Edits to a minibinder against Rhodobacterales general stress protein 26

The target was general stress protein 26 from Rhodobacterales.

Target sequence: MNETDIATFWDRLTNIGAGLLGTDNGAARMVPMSHQLLEGDPTIWFITARDTDLAEAVEHGVQPASFVVAEGGKGLYAIIRGALAQNKDPALRDALWSTVADSWFKRGKSDPDVGILGLVPDSAEVWLTPTSGLSFAFNVVRAKVTGEQPDIGSHGTLTQADLVRRRAAA

Starting minibinder sequence: SDDAAAIIAAFRRAYRTNGPEQREGLIHLLADALLDANGEKPGKSIMFIDGRVFFDPDDPDRQRAYEAIKRELEQ

Predicted complex (target, then binder):
Amino acid sequence: MNETDIATFWDRLTNIGAGLLGTDNGAARMVPMSHQLLEGDPTIWFITARDTDLAEAVEHGVQPASFVVAEGGKGLYAIIRGALAQNKDPALRDALWSTVADSWFKRGKSDPDVGILGLVPDSAEVWLTPTSGLSFAFNVVRAKVTGEQPDIGSHGTLTQADLVRRRAAA
Amino acid sequence: SDDAAAIIAAFRRAYRTNGPEQREGLIHLLADALLDANGEKPGKSIMFIDGRVFFDPDDPDRQRAYEAIKRELEQ
């Protein structure tokens, strides 16, 4: 995939709210998880809670894991593979918490003992599809009038070198 | 593959192998994606932590999408 596709991948992932996260060995089955992205950081962050399968699976070290997103309305389907680990940095926790958690945790969240997981990606299978309702409508009309098939997107693989370039652009 | 079959399989496996709370969250995740794909953006925010879902419950479009997804997954 080219530099434009890499930038599009990160941009669309930023606009997606959640996907499925689980360990590759099955110790933590895939579950819905909202991800958080920080500017220029290719690590995919997640808020977790104590005593969950995900938190327990990474308790003793880094685990191979996969994060799957399927948001055709945002134009992205992806299987992102990488290394999942706990992060205990209080500054990171505060940064992630200030953007999201106050609005969602006021209604019964238990405490400040929630944890942070980071997925450092090492590869991704990516499908970039046409996204907007207006753009979709134009593609349908164009194909009907011209006989051309709509551009349903591109498929490719992102390497670790591709994925870390988000950081280099900063 | 171009049809993203591995992604569909991952969602169906997650539904089949997880417990009720994570299944509920999964139904909501897919309902939100269905609304977005149809150009019906959700009127309210939704968040997922460890398979648990957090959202504003007063959204009839989300409720309809939820029931459609639940029916499909429970076949």

All structures and effects on binding were computed rather than measured, and the predictions may be mistaken.

The N18G mutant was predicted to be strongly deleterious relative to the starting design. Binder Asn18, in the loop after helix 1, had formed a hydrogen bond to the backbone of target Met30. With glycine there, the binder could not be placed reliably on the target. Removing the amide and making the loop more flexible may have released an anchor.

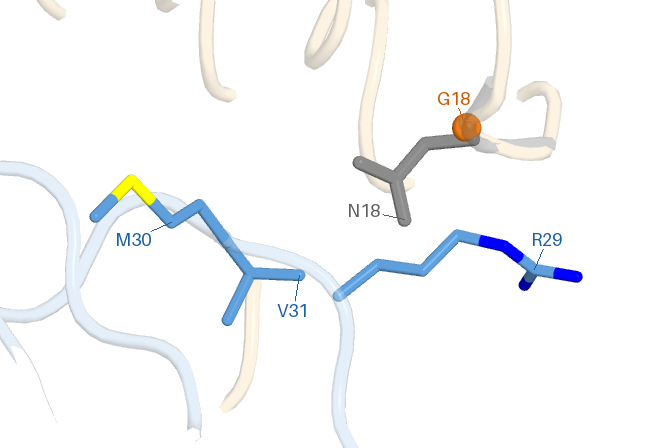
N18G, overlaid on the earlier design's pose, with the old side chain in gray, the new residue in orange and target Arg29, Met30 and Val31 in blue. The close-ups each come from a single predicted structure, whose polar contacts are dashed; the description keeps to bonds found in a majority of the models.

F54G was predicted to be neutral, and the starting design was retained. Phe54, on binder strand 2, had rested against target Trp104, whereas glycine only grazed target Ser103 and Trp104. Binder Ile49 and Arg52 picked up contacts with that tryptophan, which may have made up for the missing ring.

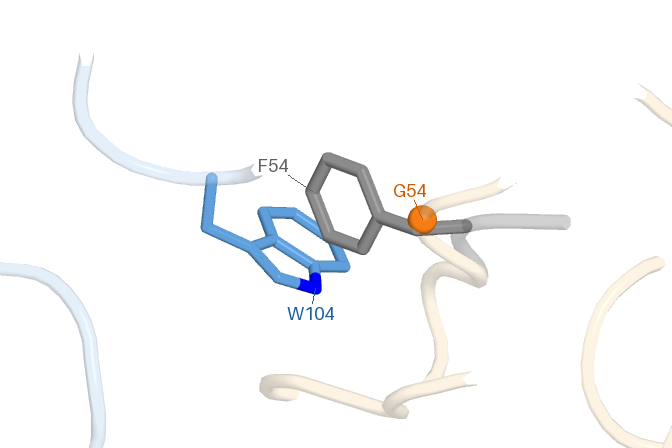
F54G beside target Trp104.

With F55M the modelled interface improved, and this mutant became the best design so far. Binder Phe55, a loop residue, had only brushed target Trp104, and the methionine made no persistent contact with the target. Elsewhere, binder Asp3 gained a hydrogen bond to target His155, but the contacts at the edited position did not explain the improvement.

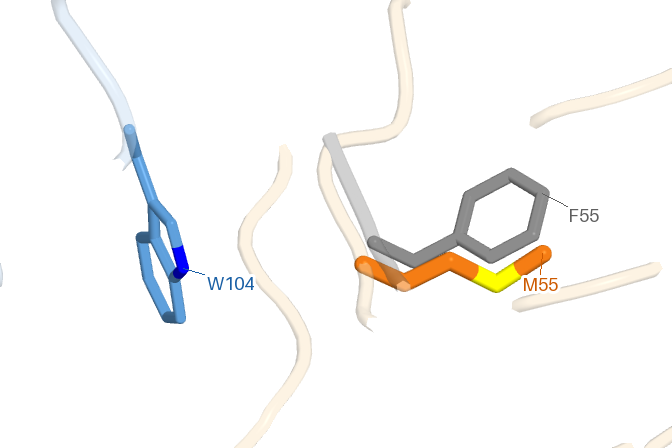
F55M near target Trp104.

S1Q + D3E, made on the F55M design, was computed to be unfavorable. Binder residue 1 stayed at the fringe of target Gln149. In binder helix 1, Asp3 had lain against target Trp127 and His155, hydrogen bonding to the latter. The longer glutamate instead formed a salt bridge with target Arg81 and met target Glu125 and Trp127. Pressing against another carboxylate may have offset the new ion pair, although the two edits were not separated.

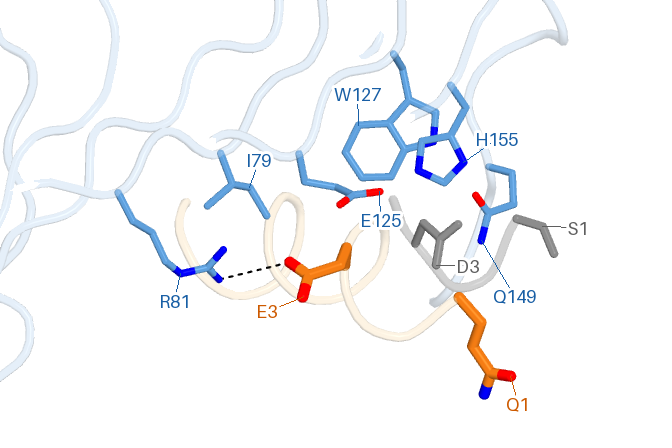
S1Q + D3E with target Arg81, Glu125, Trp127, Gln149 and His155.

D50W caused the modelled interface to deteriorate sharply. Binder Asp50, in the loop after strand 1, had fitted against target Met33, Thr48 and Thr52 and made hydrogen bonds to target Thr48 and the Ala49 backbone. The mutant had no dependable binding mode. A bulky indole probably could neither fit this polar site nor replace the carboxylate as a hydrogen bond acceptor.

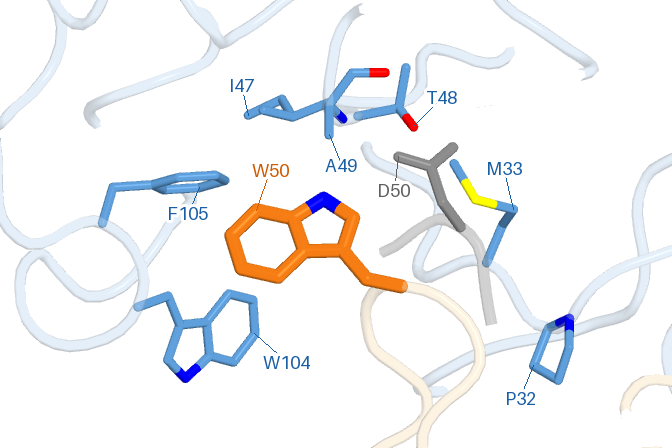
D50W with target Met33, Ile47, Thr48, Ala49 and Trp104.

The M47F mutant was predicted to be neutral and was not adopted. On binder strand 1, Met47 had contacted target Ser34, Val100, Trp104 and Phe105, of which the phenylalanine kept Ser34 and Val100. Binder Leu34 and Glu72 meanwhile came against target Phe138, so gains and losses may have balanced.

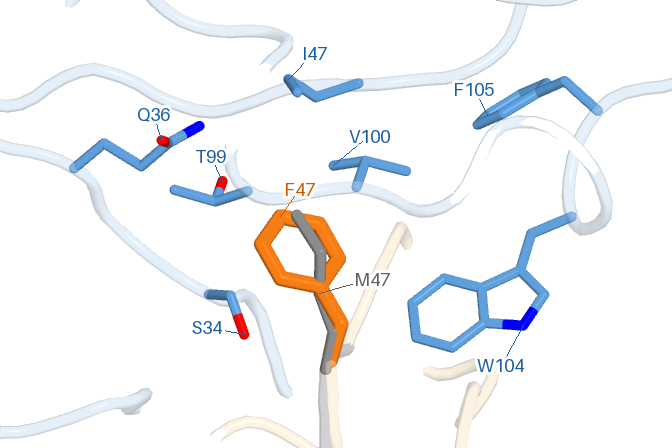
M47F with target Ser34, Val100, Trp104 and Phe105.

I8V + D50M was computed to be highly unfavorable, and no reliable bound arrangement emerged. Ile8, in binder helix 1, had packed against target Phe136 and Val140, and valine offered less hydrophobic bulk for that patch. Methionine at binder position 50 lacked the carboxylate that had bonded to target Thr48 and Ala49. The result resembled that of D50W, but either edit could have contributed.

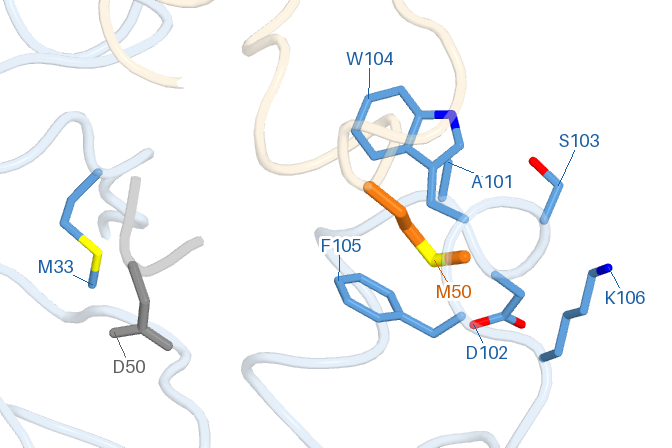
D50M, overlaid on the earlier design's pose, with target Met33, Trp104 and Phe105.

The modelled interface deteriorated with L30F + I46L. In binder helix 2, Leu30 had scarcely reached target Ala137, while the larger phenylalanine engaged target Val140 and Val141. Binder loop residue 46 traded a marginal contact with target Trp104 for one with Ser34. Among other shifts, binder Leu29 lost its packing against target Ala18 and Gly19. The new hydrophobic contacts may thus have come at the expense of the existing fit, though neither edit was tested alone.

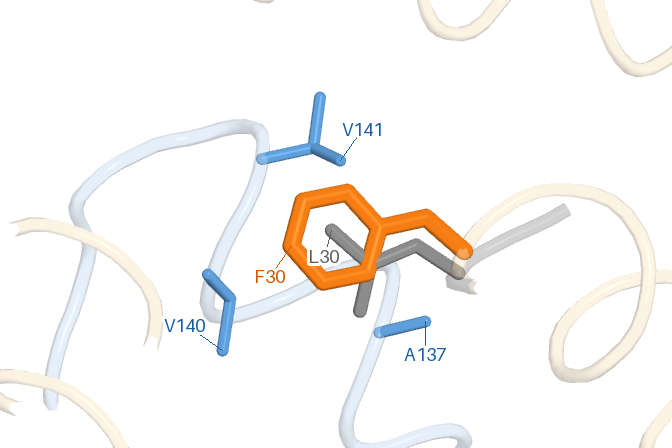
L30F with target Ala137, Val140 and Val141.

I7K + Q22E was predicted to be strongly deleterious, leaving the binder's placement uncertain. Ile7, in binder helix 1, had occupied a hydrophobic cluster of target Val68, Tyr77, Ile79, Trp127 and Phe136, and Gln22, in binder helix 2, had leaned on target Val31. Both edits put a charge against nonpolar surface, where shedding water is costly. Burying the lysine was a plausible cause, but the glutamate could not be excluded.

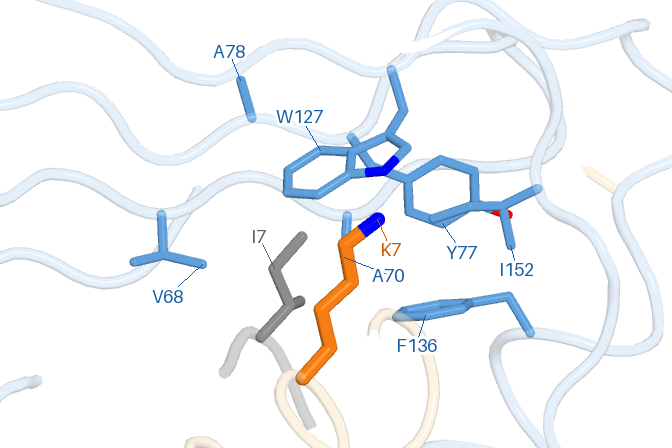
I7K, overlaid on the earlier design's pose, with target Val68, Tyr77, Trp127 and Phe136.

For A5E, the predicted effect was neutral. This position in binder helix 1 remained peripheral, with alanine skimming target Gln149 and glutamate skimming target Val145, so the charge could probably stay solvated. The hydrogen bond between binder Asp3 and target His155 disappeared without evident cost, suggesting that it mattered little.

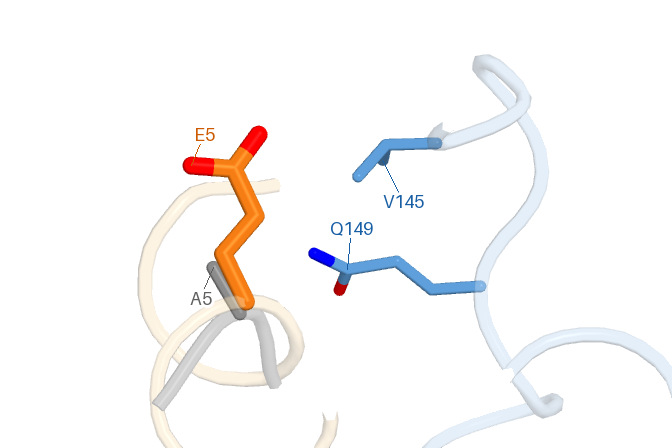
A5E near target Val145 and Gln149.

M47Y was also predicted to be neutral, and the F55M mutant remained the best design so far. The tyrosine on binder strand 1 kept the methionine's contacts with target Ser34, Val100 and Trp104, gave up Phe105 and added a hydrogen bond to target Gln36. The site appeared to accept several large side chains, with no net reward for the extra polar interaction.

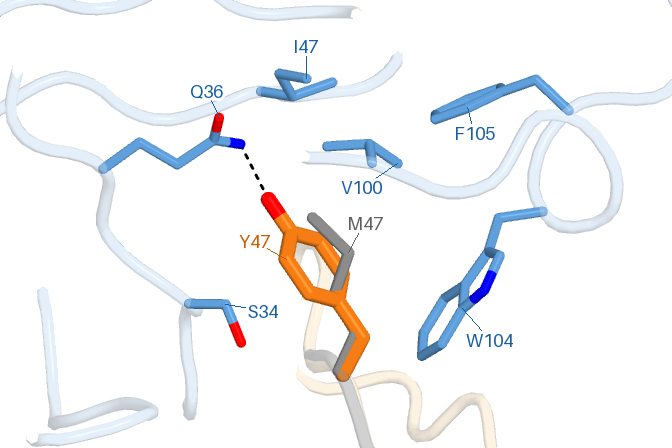
M47Y with target Ser34, Gln36, Val100 and Trp104.

N18E was computed to be highly unfavorable. In place of the hydrogen bond from binder Asn18 to the backbone of target Met30, the prediction gave no trustworthy complex. Glutamate is longer than asparagine and, when charged, cannot donate a side-chain hydrogen bond. Together with N18G, this suggested that the loop depended on the size and bonding pattern of the asparagine amide.

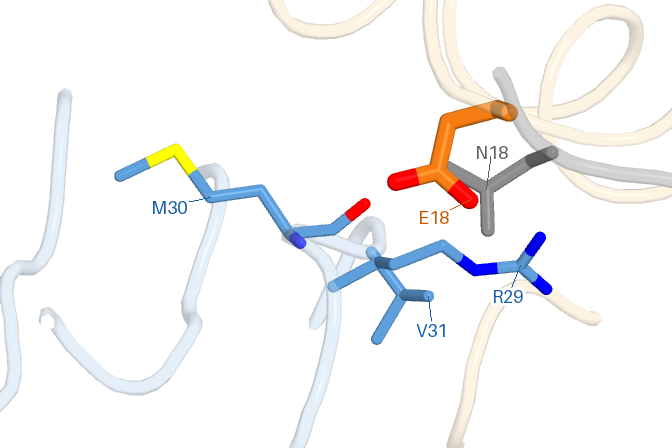
N18E with target Arg29, Met30 and Val31.

A37E was predicted to be beneficial and was carried forward alongside F55M. Ala37, in binder helix 2, had made only glancing contact with target Gly73, Gly133 and Leu134. The glutamate reached target Gly72, Ser135 and Phe136, forming hydrogen bonds to Ser135 and the Phe136 backbone. Nearby, binder Leu34 gained contact with target Phe138. The carboxylate probably suited this site because it could accept bonds from hydroxyl and backbone amide groups that alanine had left unused.

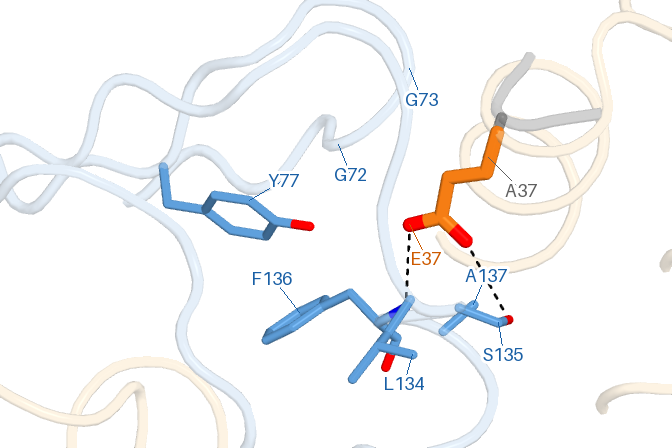
A37E with target Gly72, Gly73, Ser135 and Phe136.

D36H + M47F was computed to be favorable, and both edits joined the best design so far. Asp36, in binder helix 2, had formed a salt bridge with target Lys74 but sat close to the like charge of target Glu71. Histidine gave up the salt bridge and a bond to the Lys74 backbone, stayed against target Gly73 and Lys74, and hydrogen bonded to Glu71. Binder residue 47 contacted target Ser34, Val100 and Trp104 both before and after. Since M47F alone had been neutral in an earlier background, relief of charge repulsion was a reasonable explanation, although D36H was not isolated.

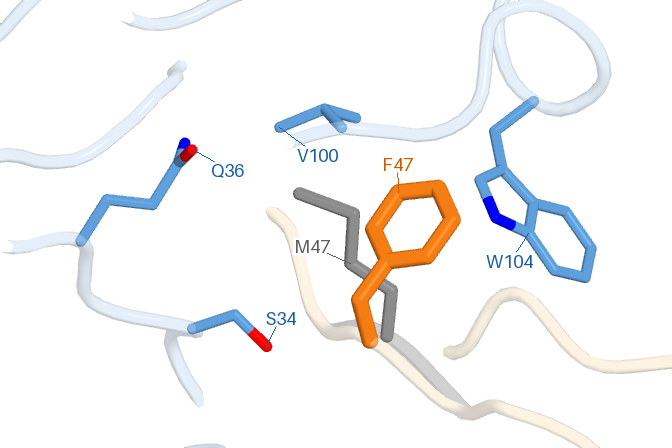
M47F, from D36H + M47F, with target Ser34, Gln36, Val100 and Trp104.

With E37A + F47M, which restored two starting residues, the modelled interface deteriorated. Alanine at binder position 37 touched target Gly133 but lost the glutamate's hydrogen bonds to target Ser135 and the backbone of Phe136 and Ala137. Binder Met47 kept the same partners as the phenylalanine. This was consistent with the earlier gain from A37E, though a contribution from F47M remained possible.

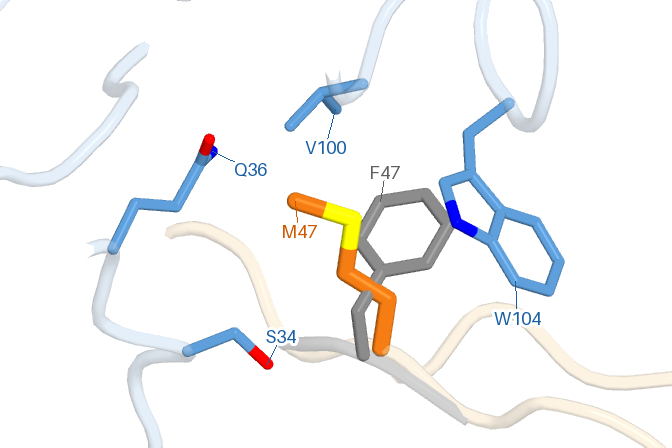
F47M with target Ser34, Gln36, Val100 and Trp104.

The D3A + I46L mutant was predicted to be deleterious. In the best design so far, binder Asp3 hydrogen bonded to target Trp127 and lay against both Trp127 and Ile152, whereas alanine retained only the packing with Trp127. Binder residue 46 went from no lasting contact to a faint one with target Ser34. Binder Ile7 also lost target Tyr77, and binder Arg12 lost target Asn139 and Val140, suggesting a looser seating of helix 1. Both mutants containing I46L had now fared worse, so the loss could not be assigned to D3A alone.

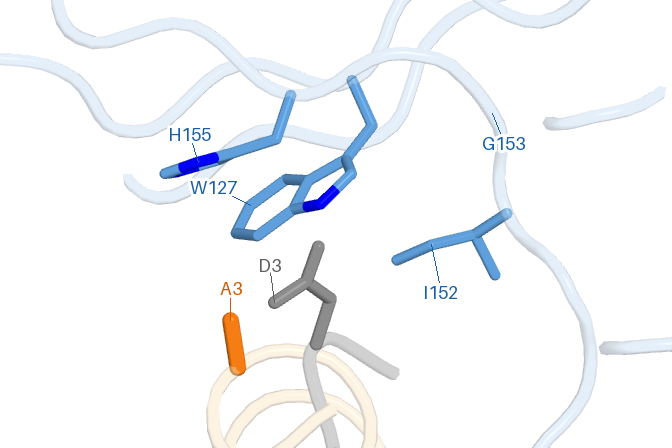
D3A with target Trp127, Ile152, Gly153 and His155.

A10L left the modelled interface about as favorable as before and was not kept. Ala10, in binder helix 1, had been in slight contact with target Leu20 and Met30, and leucine extended to target Val68. Binder Phe47 lost its contact with target Trp104, which may have offset the added hydrophobic packing.

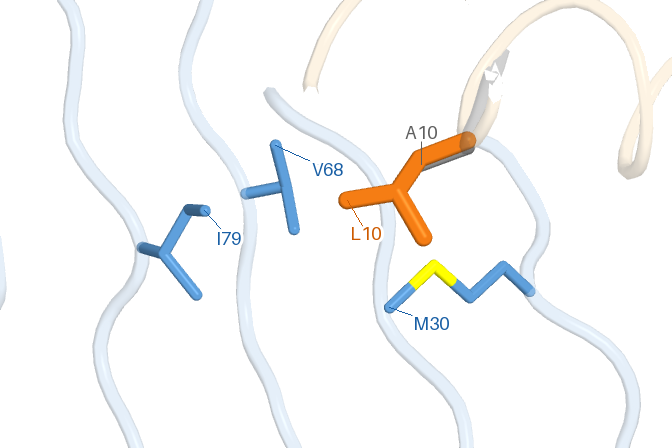
A10L with target Met30, Val68 and Ile79.

H36Q was computed to be highly unfavorable. Glutamine on binder helix 2 still lay against target Lys74 but lost the histidine's hydrogen bond to target Glu71 and its contact with Gly73. The backbone hydrogen bond from binder Ala5 to target Gln149 also disappeared. Simply avoiding a negative charge at binder position 36 therefore seemed insufficient, and the shape and hydrogen bonding of the imidazole probably mattered.

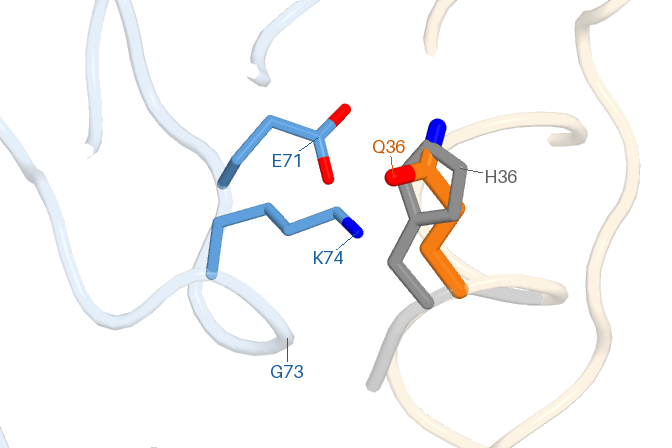
H36Q with target Glu71, Gly73 and Lys74.

The best design overall carried D36H + A37E + M47F + F55M. It was computed to be far more favorable than the starting design, and its interface was predicted with confidence.

Final minibinder sequence: SDDAAAIIAAFRRAYRTNGPEQREGLIHLLADALLHENGEKPGKSIFFIDGRVFMDPDDPDRQRAYEAIKRELEQ

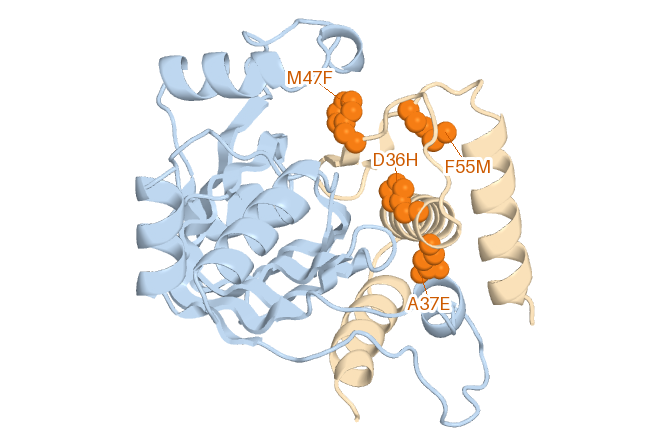
The final complex, with the target in pale blue, the binder in pale orange and the side chains of D36H + A37E + M47F + F55M as orange spheres.

Taken together, the predictions favored a binder with closely matched polar side chains at a few positions. On binder helix 2, these were His36, bonded to target Glu71, and Glu37, bonded to target Ser135 and the adjacent backbone. In the binder loops, they were Asn18, bonded to the backbone of target Met30, and Asp50, bonded to target Thr48 and Ala49. Binder Asp3, against target Trp127, also appeared worth keeping, although it was changed only in paired edits.

Hydrophobic residues carried much of the remaining modelled interface. Binder Ile7, Ile8 and Phe11 covered a surface that included target Tyr77, Ile79, Trp127, Phe136 and Val140, while binder Leu29 and Phe48 met target Ala18 and Pro32. The backbone of binder Phe48 and Gly51 paired with target Ser34 and Pro32, respectively. None of these positions was tested singly. Binder position 47 accepted methionine, phenylalanine or tyrosine, positions 5, 10 and 54 tolerated the edits tried, and methionine was preferred to phenylalanine at 55 for no clear structural reason. The predictions argued against glycine or glutamate at binder position 18, glutamine at 36, a large nonpolar residue at 50 and, less certainly, charges facing the target's hydrophobic surface. Added bulk and new contacts did not by themselves bring a predicted benefit.